Mutating a minibinder against a SEC-C motif-containing protein

A surface that mixes nonpolar patches with exposed charges asks two things of a binder: it must cover the greasy groups while leaving the charged ones either water or a suitable partner. The site examined here, on a SEC-C motif-containing protein from Bacillaceae, posed this problem, with aromatic and aliphatic side chains lying among loops that carried both acids and bases. All structures and effects on binding were computed rather than measured, and may not hold in an experiment.

The target sequence, possibly a single domain of the protein, was: MAKKKERMCPCGSRMQFSDCCKYPKDGNTPDEIKNNITKIVISTFNDIGETRGETCLYVSTLVKDLLNESGIKSYVVAGSSKWKGVPIFYDWKPPIQFHAWVVTEYGEIVDLACDALNERRDMIGRIGINTPPRCWKKELDDREYIEKDLGARSLQFDKSYTGIRDRAFKILKK

The starting minibinder, 74 residues long, was: MSEEAFALAAKQKLRIRRILRRIGVDPSEAVDLLQNGSEGEFERFVEELRKRASPEDFEELVEVMREYRRLRDR

In silico complex, binder last:
């Protein structure tokens, strides 16, 4: 049996990482799938009254599970992030401070949390800081993502996550 | 590196945020205190929460907040 669990693909396929998601495949996530997953994620977090900007690991785990249901392999990554022209950034200072995102089998970076990063405000008195736009693309000229933990991070047994996942999957199935 | 630790921190943060909302406290106002506040500042916040929350919510909230702060300190 495998001697190093860290070599299995964090996407959950049970393949070696190098045979699965480590080296990007040609192609992209189809636009229809990108749009549908993005809408589901935003709607789900709005429904539970939770900002995506403070729950990036939950957001990213949901993206991975929705991609899997759409037949696309991906994995969750934790690390640091920085955006050009935006004063907000995340350092890698685990366990409390980190950013999380998704990498698809095509090598796309998916960050559906970053546009909500600065929702730290009173309900009325917004602080008005620009946030980076959401990301679903391979080429990154406006931001930097530095991977620090390449292993899978699974919330699969977390009751809050399974509730979020169930809500999102109801939307997916109509 | 502890792969469980930041997932645990994420779970605790979400749980704290949900309880604070349930008792009418904006989670954004508490985040800086939880991460950067002194023990005195934290204990004053706890005493304020005692006045606002049911005994059950208060006990749960304070327990999770103390666990979260212990993770911060390593």
């Amino acid at each position: 049996m495998a001697k190093k669990k860290e070599r299995m693909c964090p996407c959950g396929s049970r393949m070696q990482f190098s045979d699965c998601c480590k080296y990007p495949k040609d192609g992209n996530t189809p636009d229809e799938i990108k749009n549908n997953i993005t809408k589901i994620v935003i709607s789900t977090f709005n429904d539970i009254g939770e900002t995506r900007g403070e729950t990036c690991l939950y957001v990213s785990t949901l993206v991975k599970d929705l991609l899997n249901e759409s037949g696309i392999k991906s994995y969750v990554v934790a690390g640091s992030s920085k955006w050009k022209g935006v004063p907000i950034f995340y350092d890698w200072k685990p366990p409390i401070q980190f950013h999380a995102w998704v990498v698809t089998e095509y090598g796309e970076i998916v960050d559906l949390a970053c546009d909500a990063l600065n929702e730290r405000r009173d309900m009325i008195g917004r602080i008005g800081i620009n946030t980076p736009p959401r990301c679903w693309k391979k080429e990154l000229d406006d931001r930097e993502y530095i991977e620090k933990d390449l292993g899978a991070r699974s919330l699969q047994f977390d009751k809050s996550y399974t509730g979020i996942r169930d809500r999102a999957f109801k939307i997916l199935k109509k | 590196m502890s792969e469980e630790a930041f997932a645990l921190a994420a779970k605790q943060k979400l749980r704290i945020r949900r309880i604070l909302r349930r008792i009418g406290v904006d989670p954004s106002e508490a985040v800086d205190l939880l991460q950067n506040g002194s023990e005195g500042e934290f204990e004053r916040f706890v005493e304020e929460l005692r006045k606002r929350a049911s005994p059950e919510d208060f006990e749960e909230l304070v327990e999770v907040m103390r666990e979260y702060r212990r993770l911060r300190d390593r």

The binder met the target mainly through its first helix, with further contacts from its fourth. Each trial mutated the running best, initially the starting design, and was compared with it. Throughout, mutated residues belong to the binder, and the residues they touch belong to the target.

Trial 1 changed Asp26 to Gln and Arg72 to Met. Asp26, in a loop, only grazed target Arg121, while Arg72, in the fourth helix, lay against Ile96. The result was a predicted loss. Gln26 found no lasting partner and Met72 still touched Ile96, so the contacts offered little explanation.

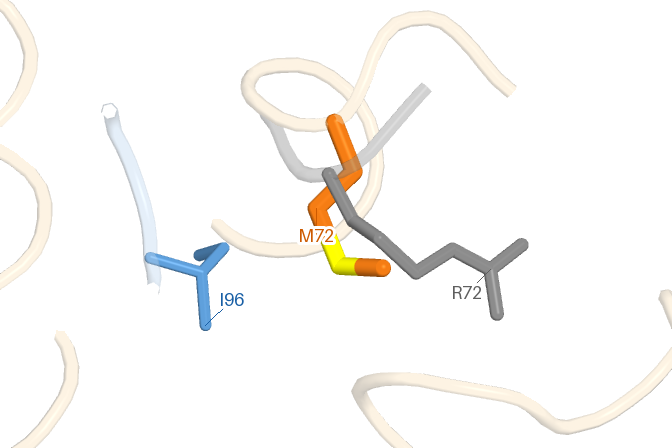
Arg72 to Met beside target Ile96, with the old side chain in gray, the new one in orange and the target's residues in blue. Here and below, any dashes link polar atoms that lie close in one sampled model; the discussion ignores those that don't recur across predictions.

Trial 2 mutated Ala5 to Tyr and Ala9 to Leu, replacing two first-helix residues that rested on target Pro95. A large predicted loss followed, and the binder could not be placed reliably on the target. Alanine lets a helix approach a proline ring closely, and one or both larger side chains may have prevented this.

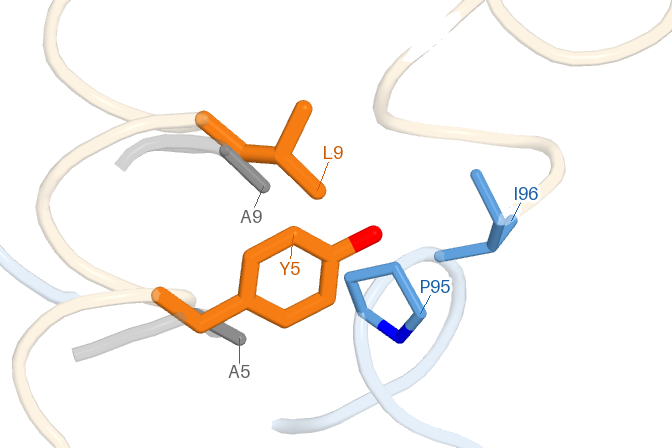
Ala5 to Tyr and Ala9 to Leu, with target Pro95 and Ile96.

In trial 3, the mutations were Ala7 to Leu and Lys11 to Ser, both in the first helix. Ala7 had brushed target Leu57, and Lys11 had lain along Leu155 and Asp158. Together they gave a large predicted loss. Leu7 reached Arg153 and Leu155, and Ser11 hydrogen-bonded to Asp158. These contacts may have been a poor exchange for lysine, whose long chain can cover a leucine while bringing positive charge toward an acid.

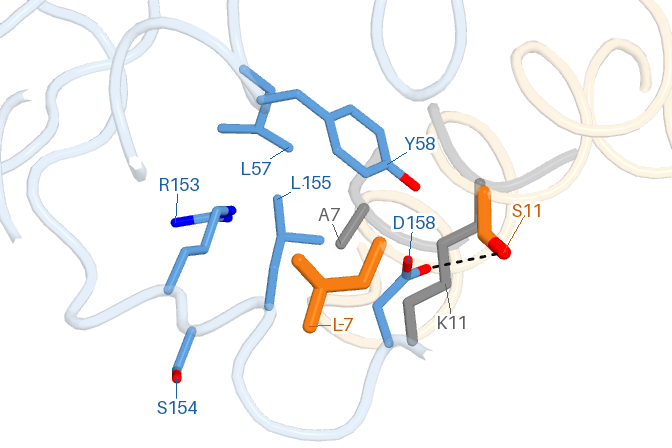
Ala7 to Leu and Lys11 to Ser, with target Leu57, Arg153, Leu155 and Asp158.

Trial 4 paired Ala9 to Leu with Leu71 to Ile. The original residues touched target Pro95 from the first and fourth helices, respectively. The predicted loss was large, and no dependable bound arrangement emerged. Leu9 was shared with trial 2, which suggested crowding at Pro95, although it was never tried alone.

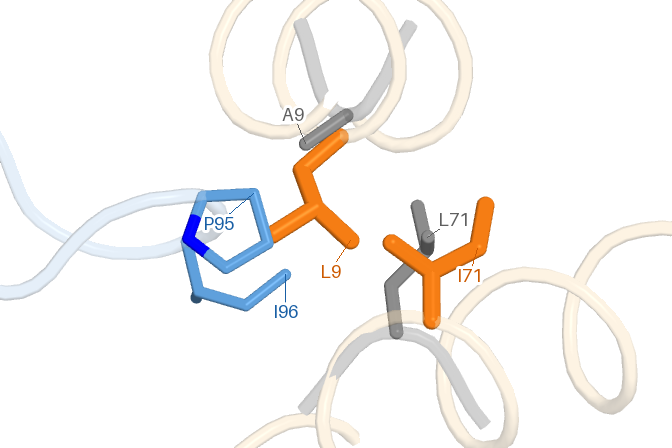
Ala9 to Leu and Leu71 to Ile, overlaid on the earlier design's pose, with target Pro95 and Ile96.

Trial 5 combined Lys11 to Ser with Arg72 to Tyr, replacing the lysine beside target Leu155 and Asp158 and the arginine on Ile96. This brought a large predicted loss. Ser11 hydrogen-bonded to Asp158 and Tyr72 stayed on Ile96, but binder Ala10 came away from Leu57. Taken with trial 3, this hinted that serine could not stand in for the lysine, without isolating that effect.

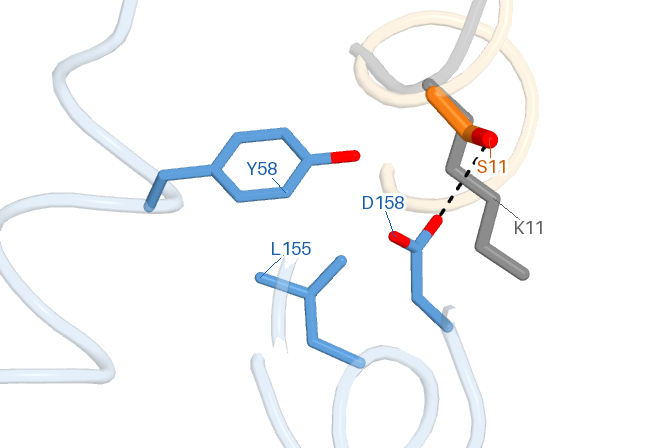
Lys11 to Ser, with target Tyr58, Leu155 and Asp158.

Trial 6 changed Phe6 to Ile and Asp32 to Arg. Phe6, in the first helix, sat in a pocket formed by target Leu57, Ala78, Trp92, Pro95, Phe98, Asp149 and Arg153, whereas Asp32, in the second, had no regular partner. The pair produced a predicted gain, and both mutations entered the running best. Ile6 kept Trp92, Phe98 and Asp149 and added Pro94, while Arg32 lay against Arg120 despite their like charges. Isoleucine plausibly suited the aromatic lining, and the charge reversal may have suited nearby target acids, but neither could be credited separately.

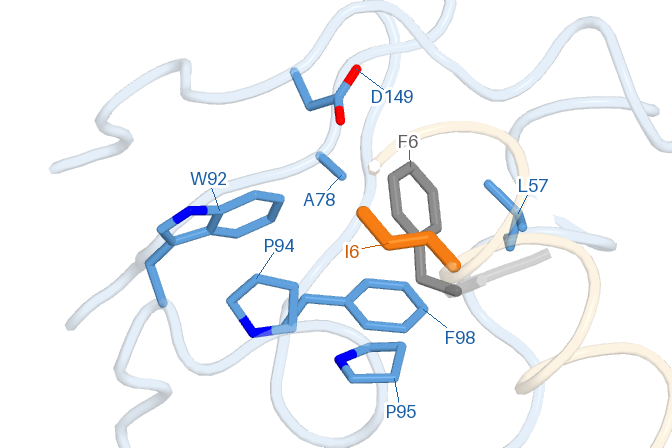
Phe6 to Ile, with target Leu57, Trp92, Pro94, Pro95, Phe98 and Asp149.

Trial 7 reversed two first-helix charges, with Glu3 to Arg and Lys13 to Asp. Glu3 had touched target Gly151 and formed a salt bridge with Arg153, close to the like charge of Asp149. Lys13 had held Glu54 through a salt bridge and a hydrogen bond to its backbone. There was a large predicted loss, and the binder's position became uncertain. Repulsion was a likely cause, since the old pose would put Arg3 near Arg153 and Asp13 near Glu54.

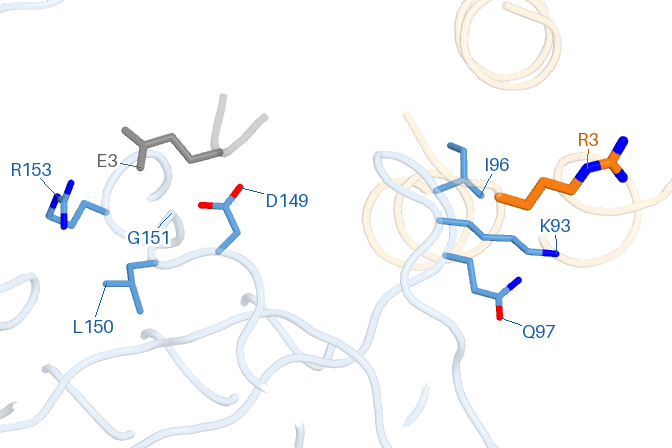
Glu3 to Arg, overlaid on the earlier design's pose, with target Asp149, Gly151 and Arg153.

Trial 8 introduced Ile6 to Phe, in the pocket at target Trp92 and Phe98, and Ala9 to Pro, against Pro95. The variant showed a large predicted loss and had no well-defined placement. Phenylalanine had been accommodated in the starting design, so suspicion fell on proline, which lacks the backbone hydrogen-bond donor that the middle of a helix needs.

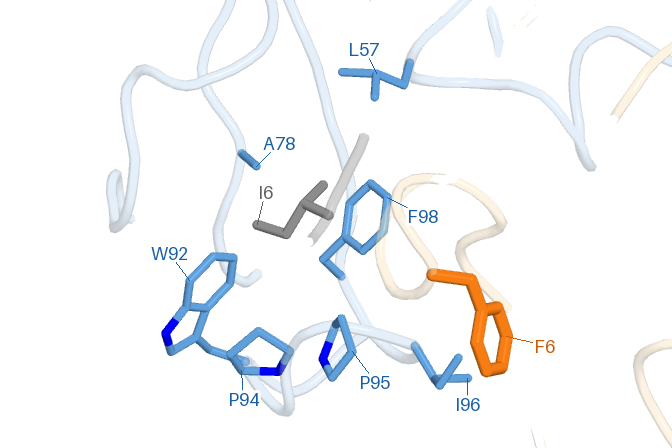
Ile6 to Phe, overlaid on the earlier design's pose, with target Leu57, Trp92, Pro95 and Phe98.

Trial 9 shortened two first-helix side chains, with Ile6 to Val and Arg17 to Asn. Ile6 had contacted target Trp92, Pro94, Phe98 and Asp149, and Arg17 had lain along Glu54 and formed a salt bridge with Glu50. The outcome was a large predicted loss. Val6 retained only the aromatic partners, and Asn17 scarcely reached Glu54. New salt bridges, from binder Glu3 to target Arg7 and from binder Arg18 to target Glu50, apparently could not offset the emptier pocket, the missing arginine or both.

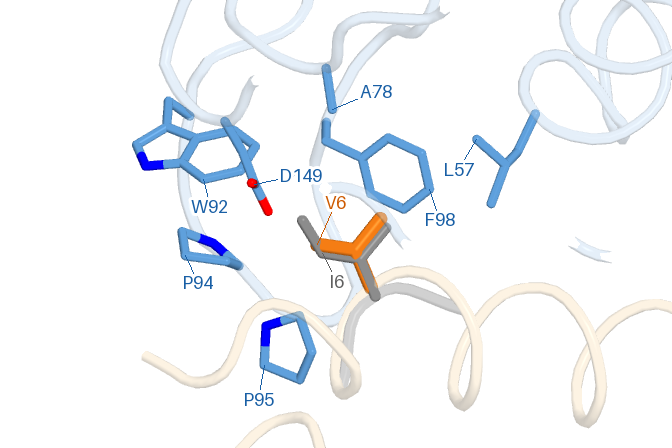
Ile6 to Val, with target Trp92, Pro94, Phe98 and Asp149.

Trial 10 mutated Ala10 to Leu and Arg18 to Gln in the first helix, where Ala10 rested on target Leu57 and Arg18 hydrogen-bonded to Ser160. It led to a large predicted loss. The binder shifted, with Leu10 meeting Tyr58 and Gln18 left without a steady partner. Binder Ile6 picked up Pro95, but Glu3 left Gly151, and Lys11 left Leu155 and Asp158. The leucine may have levered the helix out of place, though the lost hydrogen bond could also have mattered.

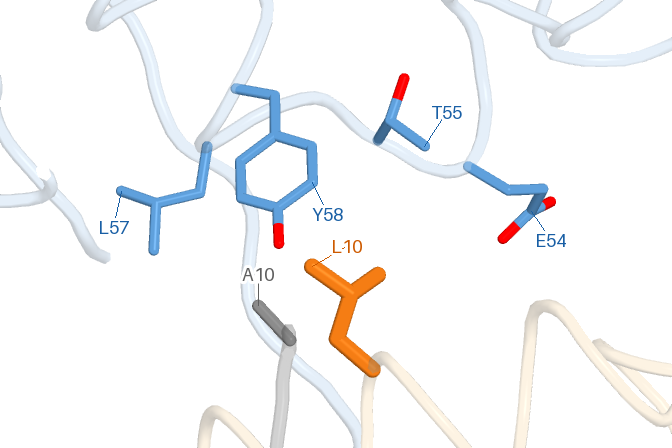
Ala10 to Leu, with target Glu54, Thr55, Leu57 and Tyr58.

In trial 11, Ile6 to Phe, in the pocket at target Trp92 and Phe98, came with Gln35 to Glu, at a second-helix position touching Ile96. Predicted binding was essentially unchanged, and the running best was retained. Phe6 regained Leu57, Ala78 and Pro95 in place of Pro94, and Glu35 remained on Ile96. The pocket thus appeared to accept either isoleucine or phenylalanine, which strengthened the case against Pro9 in trial 8.

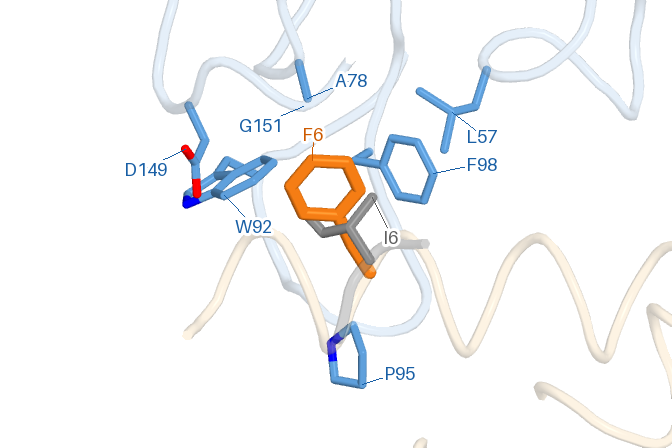
Ile6 to Phe, with target Leu57, Ala78, Trp92, Pro95 and Phe98.

Trial 12 changed Ala10 to Val and Leu14 to Trp. Ala10 had touched target Leu57, and Leu14, a helical turn away, had lain against Glu50 and Tyr58. A large predicted loss resulted. Yet Val10 contacted Leu57, Tyr58 and Phe98, and Trp14 spread across Phe45, Ile48, Glu50, Thr55, Tyr58 and Ile164, with a hydrogen bond to Ser160. Elsewhere, binder Ile6 gained Pro95 and Lys11 lost Leu155, as in trial 10. The richer contacts did not explain the outcome, but that parallel suggested that added bulk had disturbed the seating of the helix.

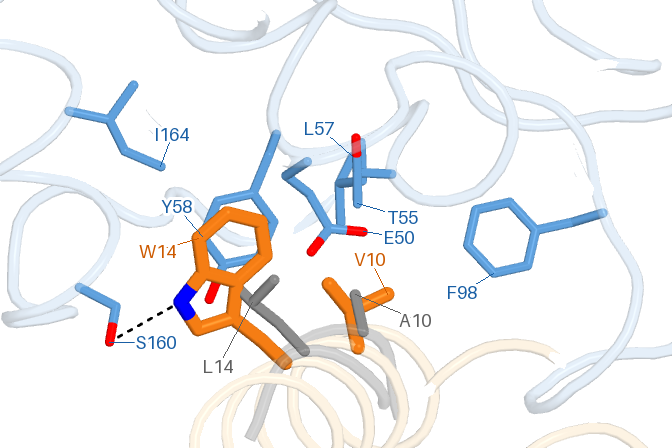
Ala10 to Val and Leu14 to Trp, with target Glu50, Leu57, Tyr58, Phe98, Ser160 and Ile164.

Trial 13 combined Glu3 to Ser with Arg18 to Glu. Glu3 had paired with target Arg153 while lying near Asp149, and Arg18 had hydrogen-bonded to Ser160. This yielded a predicted gain, and both mutations were carried forward alongside Ile6 and Arg32. Ser3 hydrogen-bonded to Asp149 and stayed against Gly151, while Glu18 preserved a hydrogen bond to Ser160. Binder Leu14 also settled against Ser160, and Arg21 against Glu50. Exchanging repulsion between two acids for a hydrogen bond was a plausible benefit, though its effect could not be separated from that of Glu18.

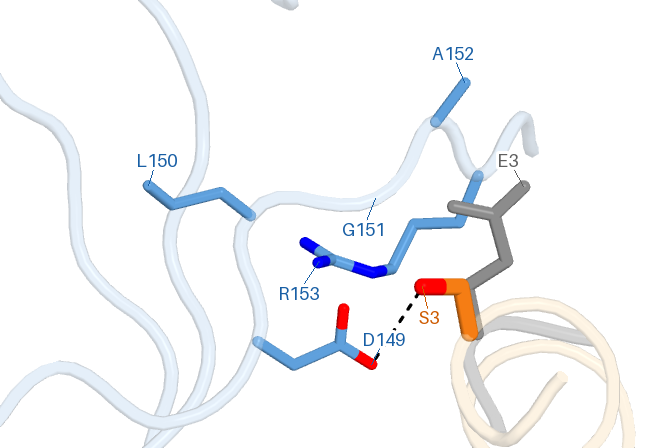
Glu3 to Ser, with target Asp149, Gly151 and Arg153.

Trial 14 introduced Arg17 to Gln and Ser28 to Pro. Arg17 had formed a salt bridge with target Glu50, while Ser28, in the second helix, had only skimmed Glu54. The variant registered a predicted loss. Gln17 hydrogen-bonded to Glu50, and Pro28 touched Glu54 and Arg120. Binder Arg32, Gln35 and Asn36 gained polar contacts with target Glu54, the Ile96 backbone and Gln97, respectively, but Ser3 left Gly151, and Leu14 and Glu18 left Ser160. The new contacts seemingly did not repay the lost charge pair and the loosened first helix.

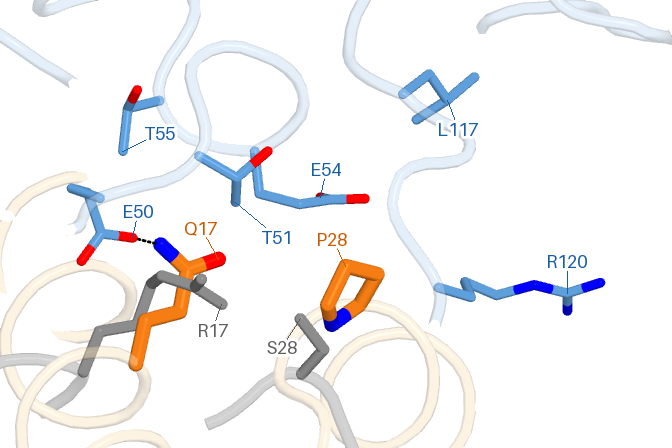
Arg17 to Gln and Ser28 to Pro, with target Glu50, Glu54 and Arg120.

Trial 15 mutated Ala5 to Arg and Arg21 to Ile, toward opposite ends of the first helix. Ala5 had touched target Pro95, and Arg21 had formed a salt bridge with Glu50. The exchange came at a predicted loss. Arg5 still met Pro95, whereas Ile21 made only glancing contact with Gly49 and Glu50. Removal of the salt bridge was the simplest explanation, although bulk at position 5 may have contributed.

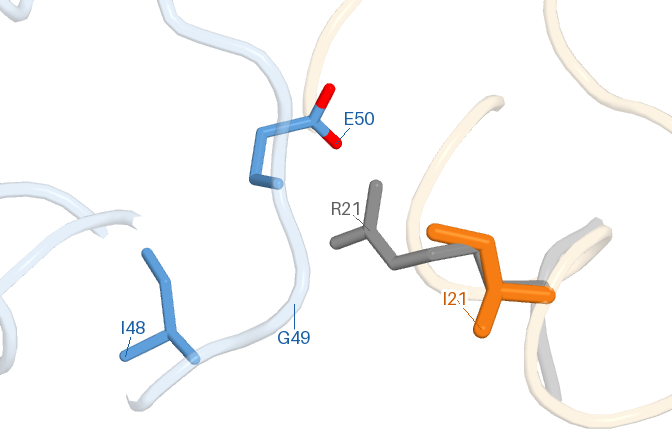
Arg21 to Ile, with target Ile48, Gly49 and Glu50.

Trial 16 changed Ser3 to Trp and Ala10 to Phe, replacing the serine bonded to target Asp149 and the alanine on Leu57. The predicted loss was large, and no trustworthy pose was found. One or both rings probably lacked room, consistent with the outcome of every other variant that enlarged position 10.

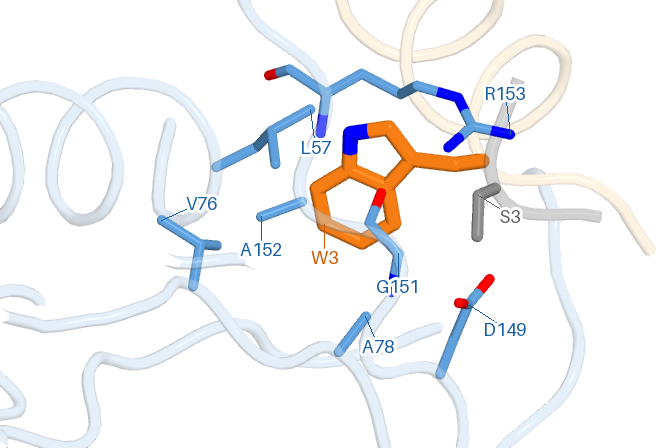
Ser3 to Trp, with target Asp149, Gly151, Ala152 and Arg153.

The best design overall came from trial 13 and represented a large predicted gain over the start. It carried Glu3 to Ser, Phe6 to Ile, Arg18 to Glu and Asp32 to Arg. In its confidently modelled interface, binder Arg32 formed a salt bridge with target Asp122 while remaining near Arg120.

Its sequence was: MSSEAIALAAKQKLRIREILRRIGVDPSEAVRLLQNGSEGEFERFVEELRKRASPEDFEELVEVMREYRRLRDR

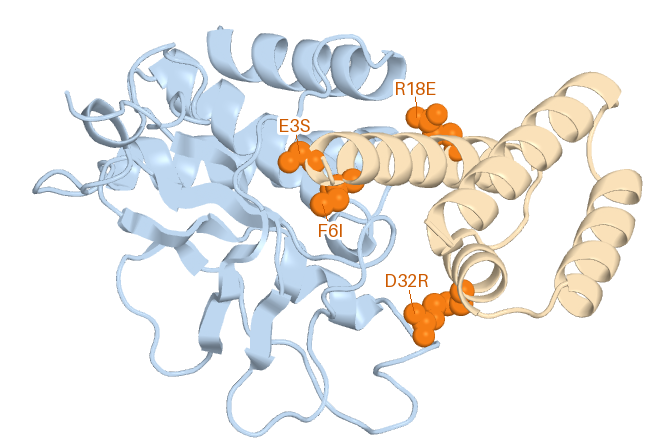
The whole final complex, with the target in pale blue, the binder in pale orange and the side chains that differ from the start as orange spheres.

Because mutations came in pairs, preferences at single positions remained inferences. The predictions favored a closely seated first helix, with isoleucine or phenylalanine at position 6 against target Trp92 and Phe98, alanines at positions 5 and 9 against Pro95, alanine at 10 against Leu57, and leucine at 14 against Tyr58. Around this core they favored long basic side chains: Lys11 along target Leu155 and Asp158, Lys13 at Glu54, and Arg17 and Arg21 at Glu50. The preferred design also had a small hydrogen-bond donor at position 3 for target Asp149, glutamate at 18 for Ser160 and arginine at 32 for Asp122, while binder Gln35, Tyr68, Leu71 and Arg72 covered the loop at target Pro95 and Ile96. The predictions disfavored variants that enlarged the close-fitting alanines, put proline in the first helix, or removed the positive charges facing target Glu50 and Glu54, even when new contacts appeared elsewhere.